Editing a nanobody against ribosomal RNA small subunit methyltransferase I

The target is bacterial ribosomal RNA small subunit methyltransferase I: MAKISFKVVSIPGQLYIVSTPIGNLEDISIRALNVLKEVDLIACENIGLSGRLLKKYDIQTKRIKYSDHNESYKSNKIVDLIAKGKNIALISDAGTPCISDPGYRLVNKANRRSIKVNSIPGPSSVISSLSVSGLPTDRFMFLGFVPKKKGRKKFLQYMSEIKNSTLVVFESPVRFIKLLNDIKIYLGNRIISVCREITKVYDEVYLGTVEECLTHFSEKTVKGEITIVISKEGYRL

The starting nanobody, numbered sequentially along its chain, is: QVQLVESGGGLVQAGGSLRLSCAASGFFDEFSSLYWYRQAPGKEREWVAAIDYKDGDTEYADSVKGRFTISRDNAKNTVYLQMNSLKPEDTAVYYCYVDSVSDYWGQGTQVTVSA

Modelled complex:
């Protein structure tokens, strides 16, 4: 690649929301790499996990911890630094920050202070799963993780009431088979796409009815977080 | 690695005062902050106060402003929470927390404010 003499981060006092890989480190964009090298600080959720990505690409930018636990106070400190002219990037452990990850409070506070917030687009397990799901994507609703215990029944009932939209949920491998059974009970034998380990060695996308998915996955050891794309009511292949 | 040990909790009448201490050991970087959190029975843990390691800036939750003061003794590596004009609503387990390389929590100390 030719040497680039232009700085991507040329205007002081801005916030950058930077998407990172969801499994394959080669999925980071060139613009994301340049921004991460050029900002004054990188706010990140897990300093250890971000270290592998940053080391691979020789990014030596100083990191500051930003998590659910420190978000209320640390967001004020970050906004103050930006207001004094610092350029700060936000990353999550994987994918796009603020989407089921810490950061929306920081972005909200930055906007209220008229700080420019820049999107550096890239990987998202939600969008990646939708794109390979084989299900309609003209309307979809991302509902996050299905609750483990408290509120799970109400959440499943709520899902059943959404009839005209593709649904996207996350689930852990431990509760995956339970969730397939719950979907069958509350939503019926819908057409679903089970997306696991997207961009990784054991990448799998399985499209079928809930019953077909139960048969396919019941005798398998499933690893990693799972994204389930659920067709709208009445959808047929 | 950081270790945190809280002390100074107890039973106090409404309107009274208590001082909590958090003895900290381990490494802090210049962006680390020290915090007090509390958790009342049946409620979620909530932030109470924070103090920056480097510059000593402080911030407080609205519910405690003017009544609580967070401070720090750099020589003893100890964080304090002076709680004045205590109310029954302040009854909770109080936790010390530090955001360094990782999230570090103390075991908590019980504060009970009787009417």
């Amino acid at each position: 690649m030719a040497k680039i003499s232009f700085k991507v981060v040329s205007i002081p006092g801005q916030l950058y929301i930077v998407s990172t890989p969801i499994g394959n480190l080669e999925d980071i964009s060139i613009r994301a790499l340049n921004v991460l090298k050029e900002v004054d600080l990188i706010a990140c959720e897990n300093i250890g996990l971000s270290g592998r990505l940053l080391k691979k690409y020789d990014i030596q930018t100083k990191r500051i911890k930003y998590s659910d636990h420190n978000e209320s106070y640390k967001s004020n400190k970050i906004v103050d630094l930006i207001a004094k002219g610092k350029n700060i990037a936000l990353i999550s452990d994987a994918g796009t920050p603020c989407i089921s990850d810490p950061g929306y409070r920081l972005v909200n506070k930055a906007n209220r202070r008229s700080i420019k917030v820049n999107s550096i687009p890239g990987p998202s397990s939600v969008i990646s799963s939708l794109s390979v799901s084989g299900l309609p994507t003209d309307r979809f609703m991302f509902l996050g993780f299905v609750p483990k215990k408290k509120g799970r029944k109400k959440f499943l009932q709520y899902m059943s009431e959404i009839k005209n939209s593709t649904l996207v949920v996350f689930e852990s491998p431990v509760r995956f088979i339970k969730l397939l059974n719950d979907i069958k009970i509350y939503l019926g034998n819908r057409i679903i796409s089970v997306c696991r380990e997207i961009t990784k060695v054991y990448d799998e996308v399985y499209l079928g009815t809930v019953e077909e998915c139960l048969t396919h996955f019941s005798e398998k050891t499933v690893k990693g977080e799972i994204t389930i794309v659920i067709s709208k009511e009445g959808y047929r292949l | 690695q950081v270790q945190l040990v809280e002390s100074g909790g107890g039973l106090v009448q409404a309107g009274g005062s208590l001082r909590l201490s958090c003895a900290a050991s381990g490494f802090f970087d210049e962006f680390s902050s020290l915090y007090w959190y509390r958790q009342a029975p049946g409620k979620e843990r909530e932030w109470v106060a924070a103090i920056d390691y480097k510059d000593g800036d402080t911030e407080y939750a609205d519910s405690v402003k003017g009544r609580f003061t967070i401070s720090r003794d750099n020589a003893k590596n100890t964080v304090y929470l002076q709680m004045n004009s205590l109310k029954p609503e302040d009854t909770a387990v109080y936790y010390c927390y530090v955001d360094s390389v990782s999230d570090y929590w103390g075991q908590g100390t019980q504060v009970t404010v009787s009417a």

Every structure and outcome here is computed, and none comes from a measurement.

Problem 1. Are S32→I and Y35→W predicted to make a stronger or a weaker binder than the starting design?

Solution. A far weaker one is predicted. Originally, binder S32 only grazes target K74, while binder Y35 rests against target Y73. The variant cannot be placed reliably. Both CDR1 edits add bulk, so crowding is plausible, but neither can be singled out.

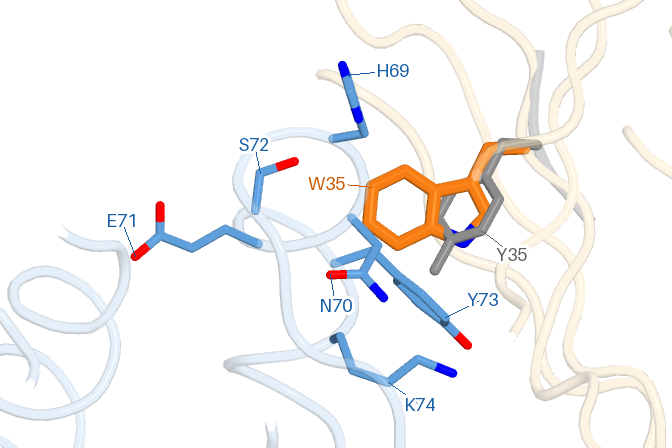
Y35→W overlaid on the earlier pose near target H69 to K74, with the old side chain gray, the new one orange and target residues blue. In every panel, a dashed line is a polar contact in that particular model; the text follows the consensus of the predictions, so the two can differ.

Problem 2. Is the S32→A variant modelled as worse at binding than the starting design?

Solution. No, it is predicted to be better, and the edit is kept. Alanine, like serine, hardly reaches target K74, so local contacts do not explain the gain. Binder D55 acquires a salt bridge to target K77, perhaps through a small adjustment of the loops.

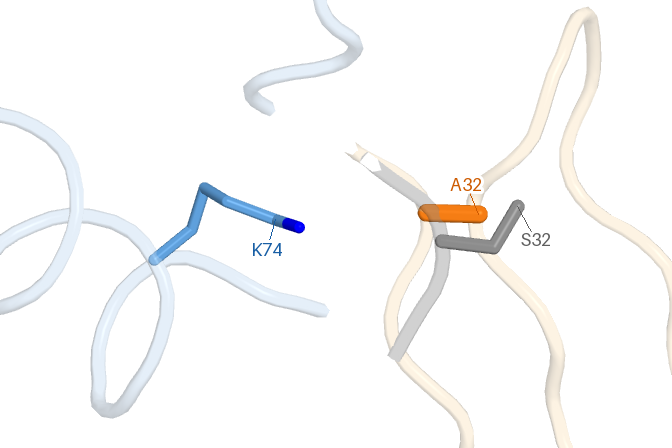
S32→A beside target K74.

Problem 3. Is S33→A expected to enhance or reduce affinity?

Solution. It is expected to do neither, so serine stays. Alanine still lies against target Y73 but lacks the hydroxyl that hydrogen-bonds to target K74, suggesting that this bond is dispensable.

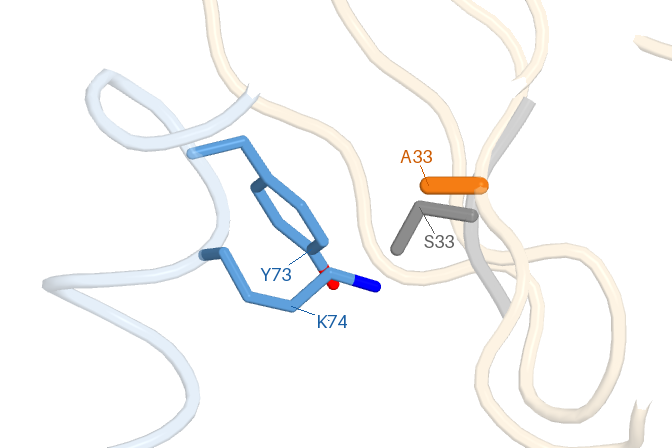
S33→A with target Y73 and K74.

Problem 4. After F31→I and Y35→S, is the binder predicted to be worse than the best design so far?

Solution. Yes, predicted binding is far worse. Beforehand, binder F31 covers the hydrophobic target pair L41 and I64, and binder Y35 meets target N70 and Y73. Removing both rings may cost too much packing, but no dependable pose emerges to show which edit matters.

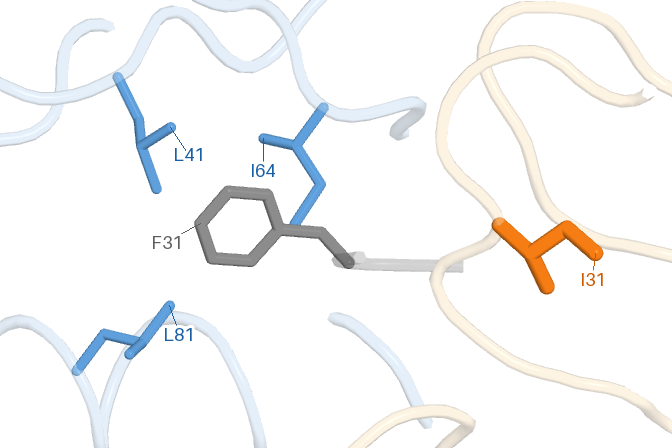
F31→I overlaid on the earlier pose, with target L41, I64 and L81.

Problem 5. Would the S100→V variant be expected to bind less well than the best design so far?

Solution. Yes, it is predicted to bind much less well. Binder S100, in CDR3, only brushes target I47 and K65, and the variant's placement is uncertain. Such faint contacts do not explain the loss, though the loop may need a polar group here.

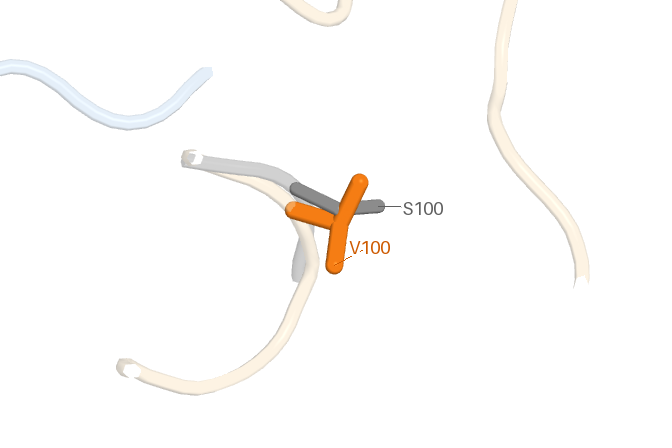
S100→V, with no target residue close enough to draw.

Problem 6. Which better describes the predicted binding of the variant with F31→Y and V101→D: stronger than the best design so far, or weaker?

Solution. It is predicted to be stronger, and both edits carry forward. Binder Y31 retains the packing against target L41 and I64 and the backbone hydrogen bond to target K74, and also reaches target K62 and L81. A ring with a polar tip plausibly suits a hydrophobic patch edged by lysine. Binder D101 largely gives up valine's contact with target I47.

Elsewhere, binder D29 gains a salt bridge to target K62, while binder D52 loses one to target K77. The credit cannot be divided between the edits.

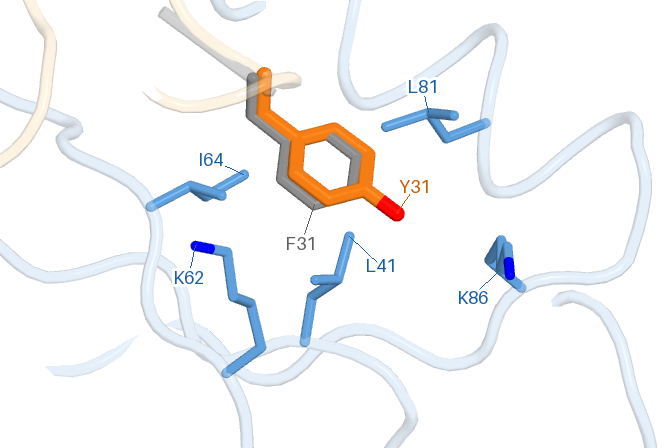
F31→Y among target L41, K62, I64, L81 and K86.

Problem 7. Is the variant with Y35→A and D52→Y expected to be worse at binding than the best design so far?

Solution. No, it is modelled as better, and both edits are kept. In CDR2, binder D52 touches target K77 and makes a backbone hydrogen bond to target Y73, whereas its replacement lies against target Y73, K74 and K77. Binder A35 keeps contact with target Y73 but loses target N70. Binder W47 now meets target Y73 too, and binder E30 takes over the salt bridge to target K62.

Moving a ring from position 35 to 52 may fit the target's tyrosine and long lysine side chains better, although neither edit is tested alone.

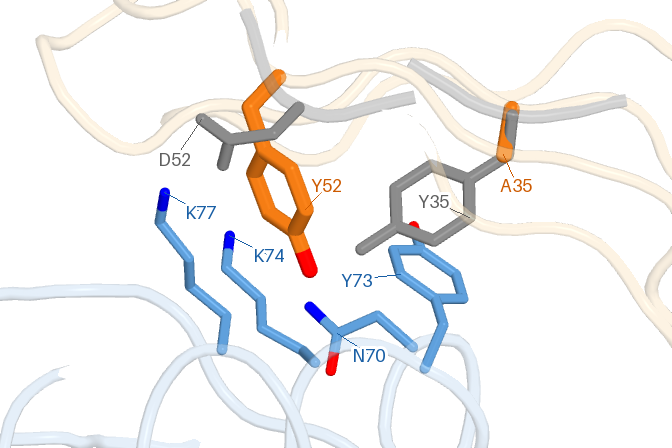
D52→Y and Y35→A with target N70, Y73, K74 and K77.

Problem 8. Is S102→G expected to raise or lower affinity?

Solution. Neither is expected, and serine is retained. Both residues make only marginal contact with target K65. Neighboring binder D103 loses its packing against target K65 and its hydrogen bond to target S67 at no evident cost, while keeping its salt bridge.

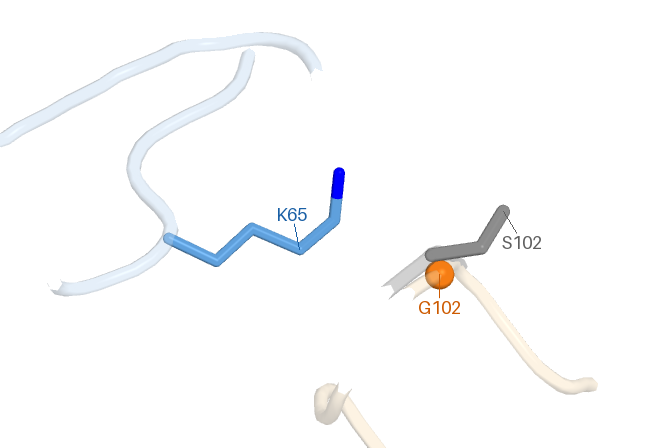
S102→G beside target K65.

Problem 9. Are D55→L and S102→A predicted to leave the binder worse than the best design so far?

Solution. No, computed binding is about the same, and neither edit is adopted. Leucine gives up binder D55's salt bridge to target K77, while binder position 102 still only skims target K65. Binder D57 also pairs with that K77, which may make D55 redundant.

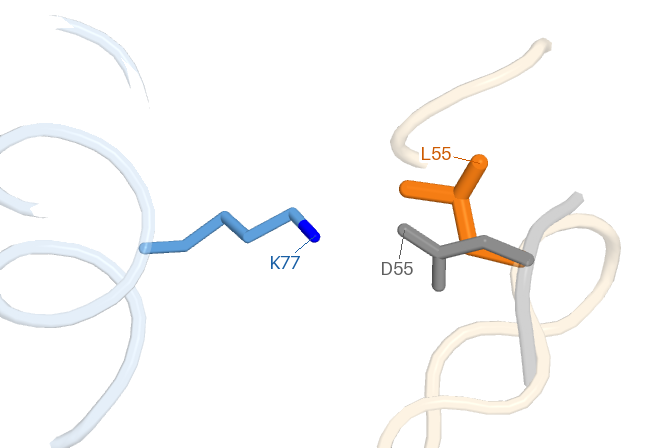
D55→L beside target K77.

Problem 10. Would the D103→N variant be expected to bind less well than the best design so far?

Solution. Yes, it is expected to bind far less well. Binder D103 sits against target K65 and H69, forms a salt bridge with that lysine and hydrogen-bonds to target S67. Asparagine is similar in size but neutral, and yields no trustworthy pose. Since step 8 sheds the hydrogen bond harmlessly, charge is probably what counts.

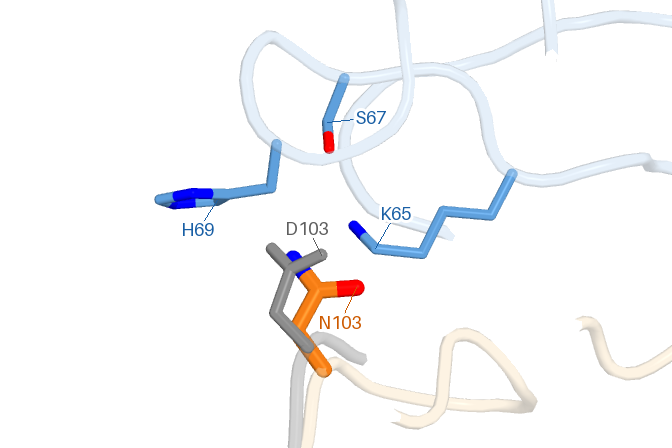
D103→N overlaid on the earlier pose, with target K65, S67 and H69.

Problem 11. Are D55→L and S100→T expected to give a stronger or a weaker binder than the best design so far?

Solution. Neither; predicted binding is equivalent, and the edits are set aside. The salt bridge from binder D55 to target K77 again disappears. Binder T100, like serine, scarcely meets target I47 and K65. Threonine is shaped like the valine of step 5 but has a hydroxyl, suggesting that polarity matters more than size here.

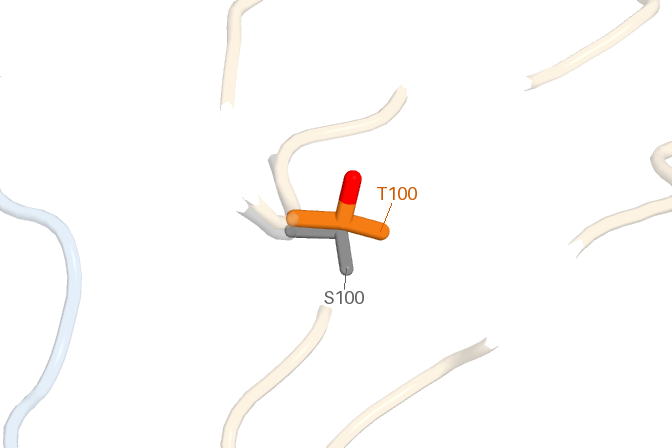
S100→T, with no target residue near enough to show.

Problem 12. Is the Y31→I variant modelled as worse at binding than the best design so far?

Solution. Yes, it is predicted to be far worse. Binder Y31 spans target L41, K62, I64 and L81, while the isoleucine variant finds no convincing placement. Hydrophobicity alone seems insufficient without a broad, flat ring, which could also account for step 4.

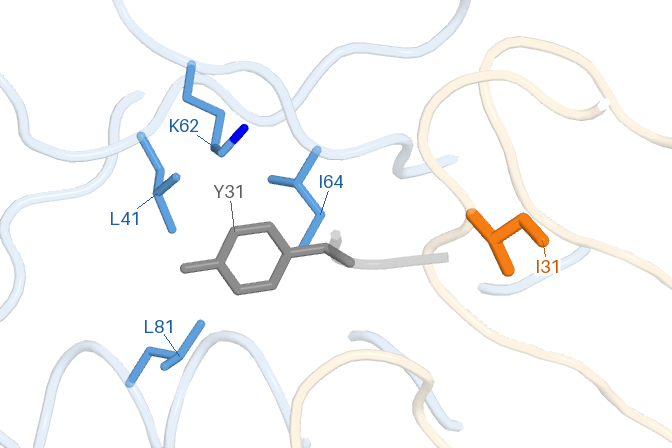
Y31→I overlaid on the earlier pose, with target L41, K62, I64 and L81.

Problem 13. Is Y52→Q expected to enhance or reduce affinity?

Solution. It is expected to reduce it greatly. Where tyrosine presses against target Y73, K74 and K77, glutamine only grazes the first two. The binder shifts, losing its E30 and D57 salt bridges to target K62 and K77, and its S33 hydrogen bond to target Y73. The ring appears to steady the wider interface.

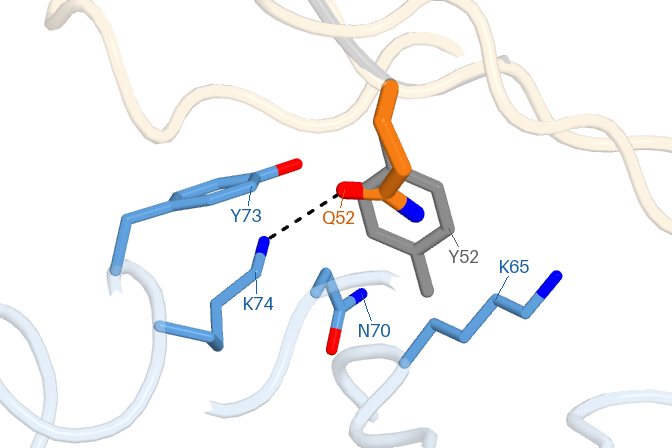
Y52→Q, with the old binder overlaid on the new pose, near target K65, N70, Y73 and K74.

Problem 14. After Y31→N and Y52→H, is the binder predicted to be worse than the best design so far?

Solution. Yes, modelled binding is far worse. The two tyrosines cover the target's L41 and I64 patch and its Y73 helix, respectively. Smaller, more polar replacements probably cover less, although no reliable pose confirms this and histidine's own effect is not isolated.

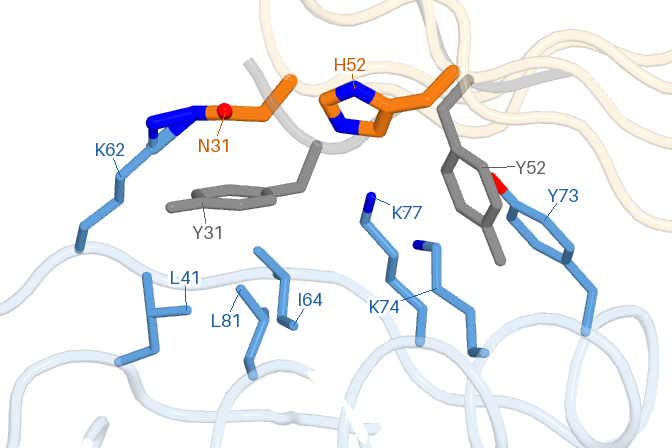
Y31→N and Y52→H with target L41, K62, I64, Y73, K74, K77 and L81.

The best design overall carries F31→Y, S32→A, Y35→A, D52→Y and V101→D: QVQLVESGGGLVQAGGSLRLSCAASGFFDEYASLAWYRQAPGKEREWVAAIYYKDGDTEYADSVKGRFTISRDNAKNTVYLQMNSLKPEDTAVYYCYVDSDSDYWGQGTQVTVSA

It is predicted to bind far better than the start, with moderate confidence in the modelled interface.

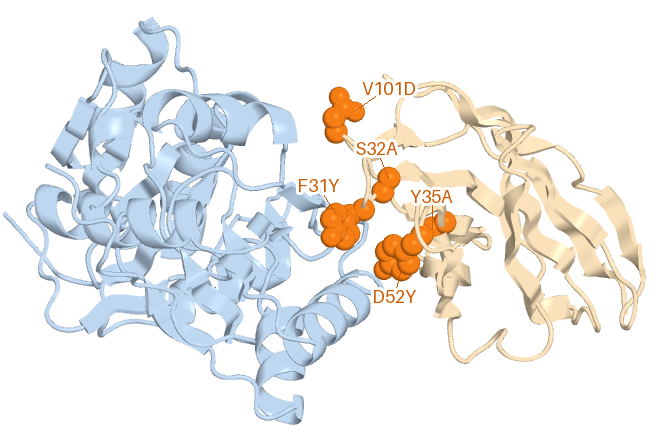
The final complex, with the target pale blue, the binder pale orange and side chains that differ from the start as orange spheres.

For this target, the predictions favor two aromatic anchors: binder Y31 on target L41, I64 and L81, and binder Y52 against target Y73, K74 and K77, accompanied by a small residue at binder position 35. They also favor alanine at binder position 32, a hydroxyl at 100, and a negative charge at 103 facing target K65. Binder E30, D57 and D99 pair with other target lysines but are not themselves edited, while binder positions 33, 55 and 102 tolerate the replacements tried. The predictions argue against removing either anchor ring, neutralizing D103, placing valine at 100, or enlarging 32 and 35 together.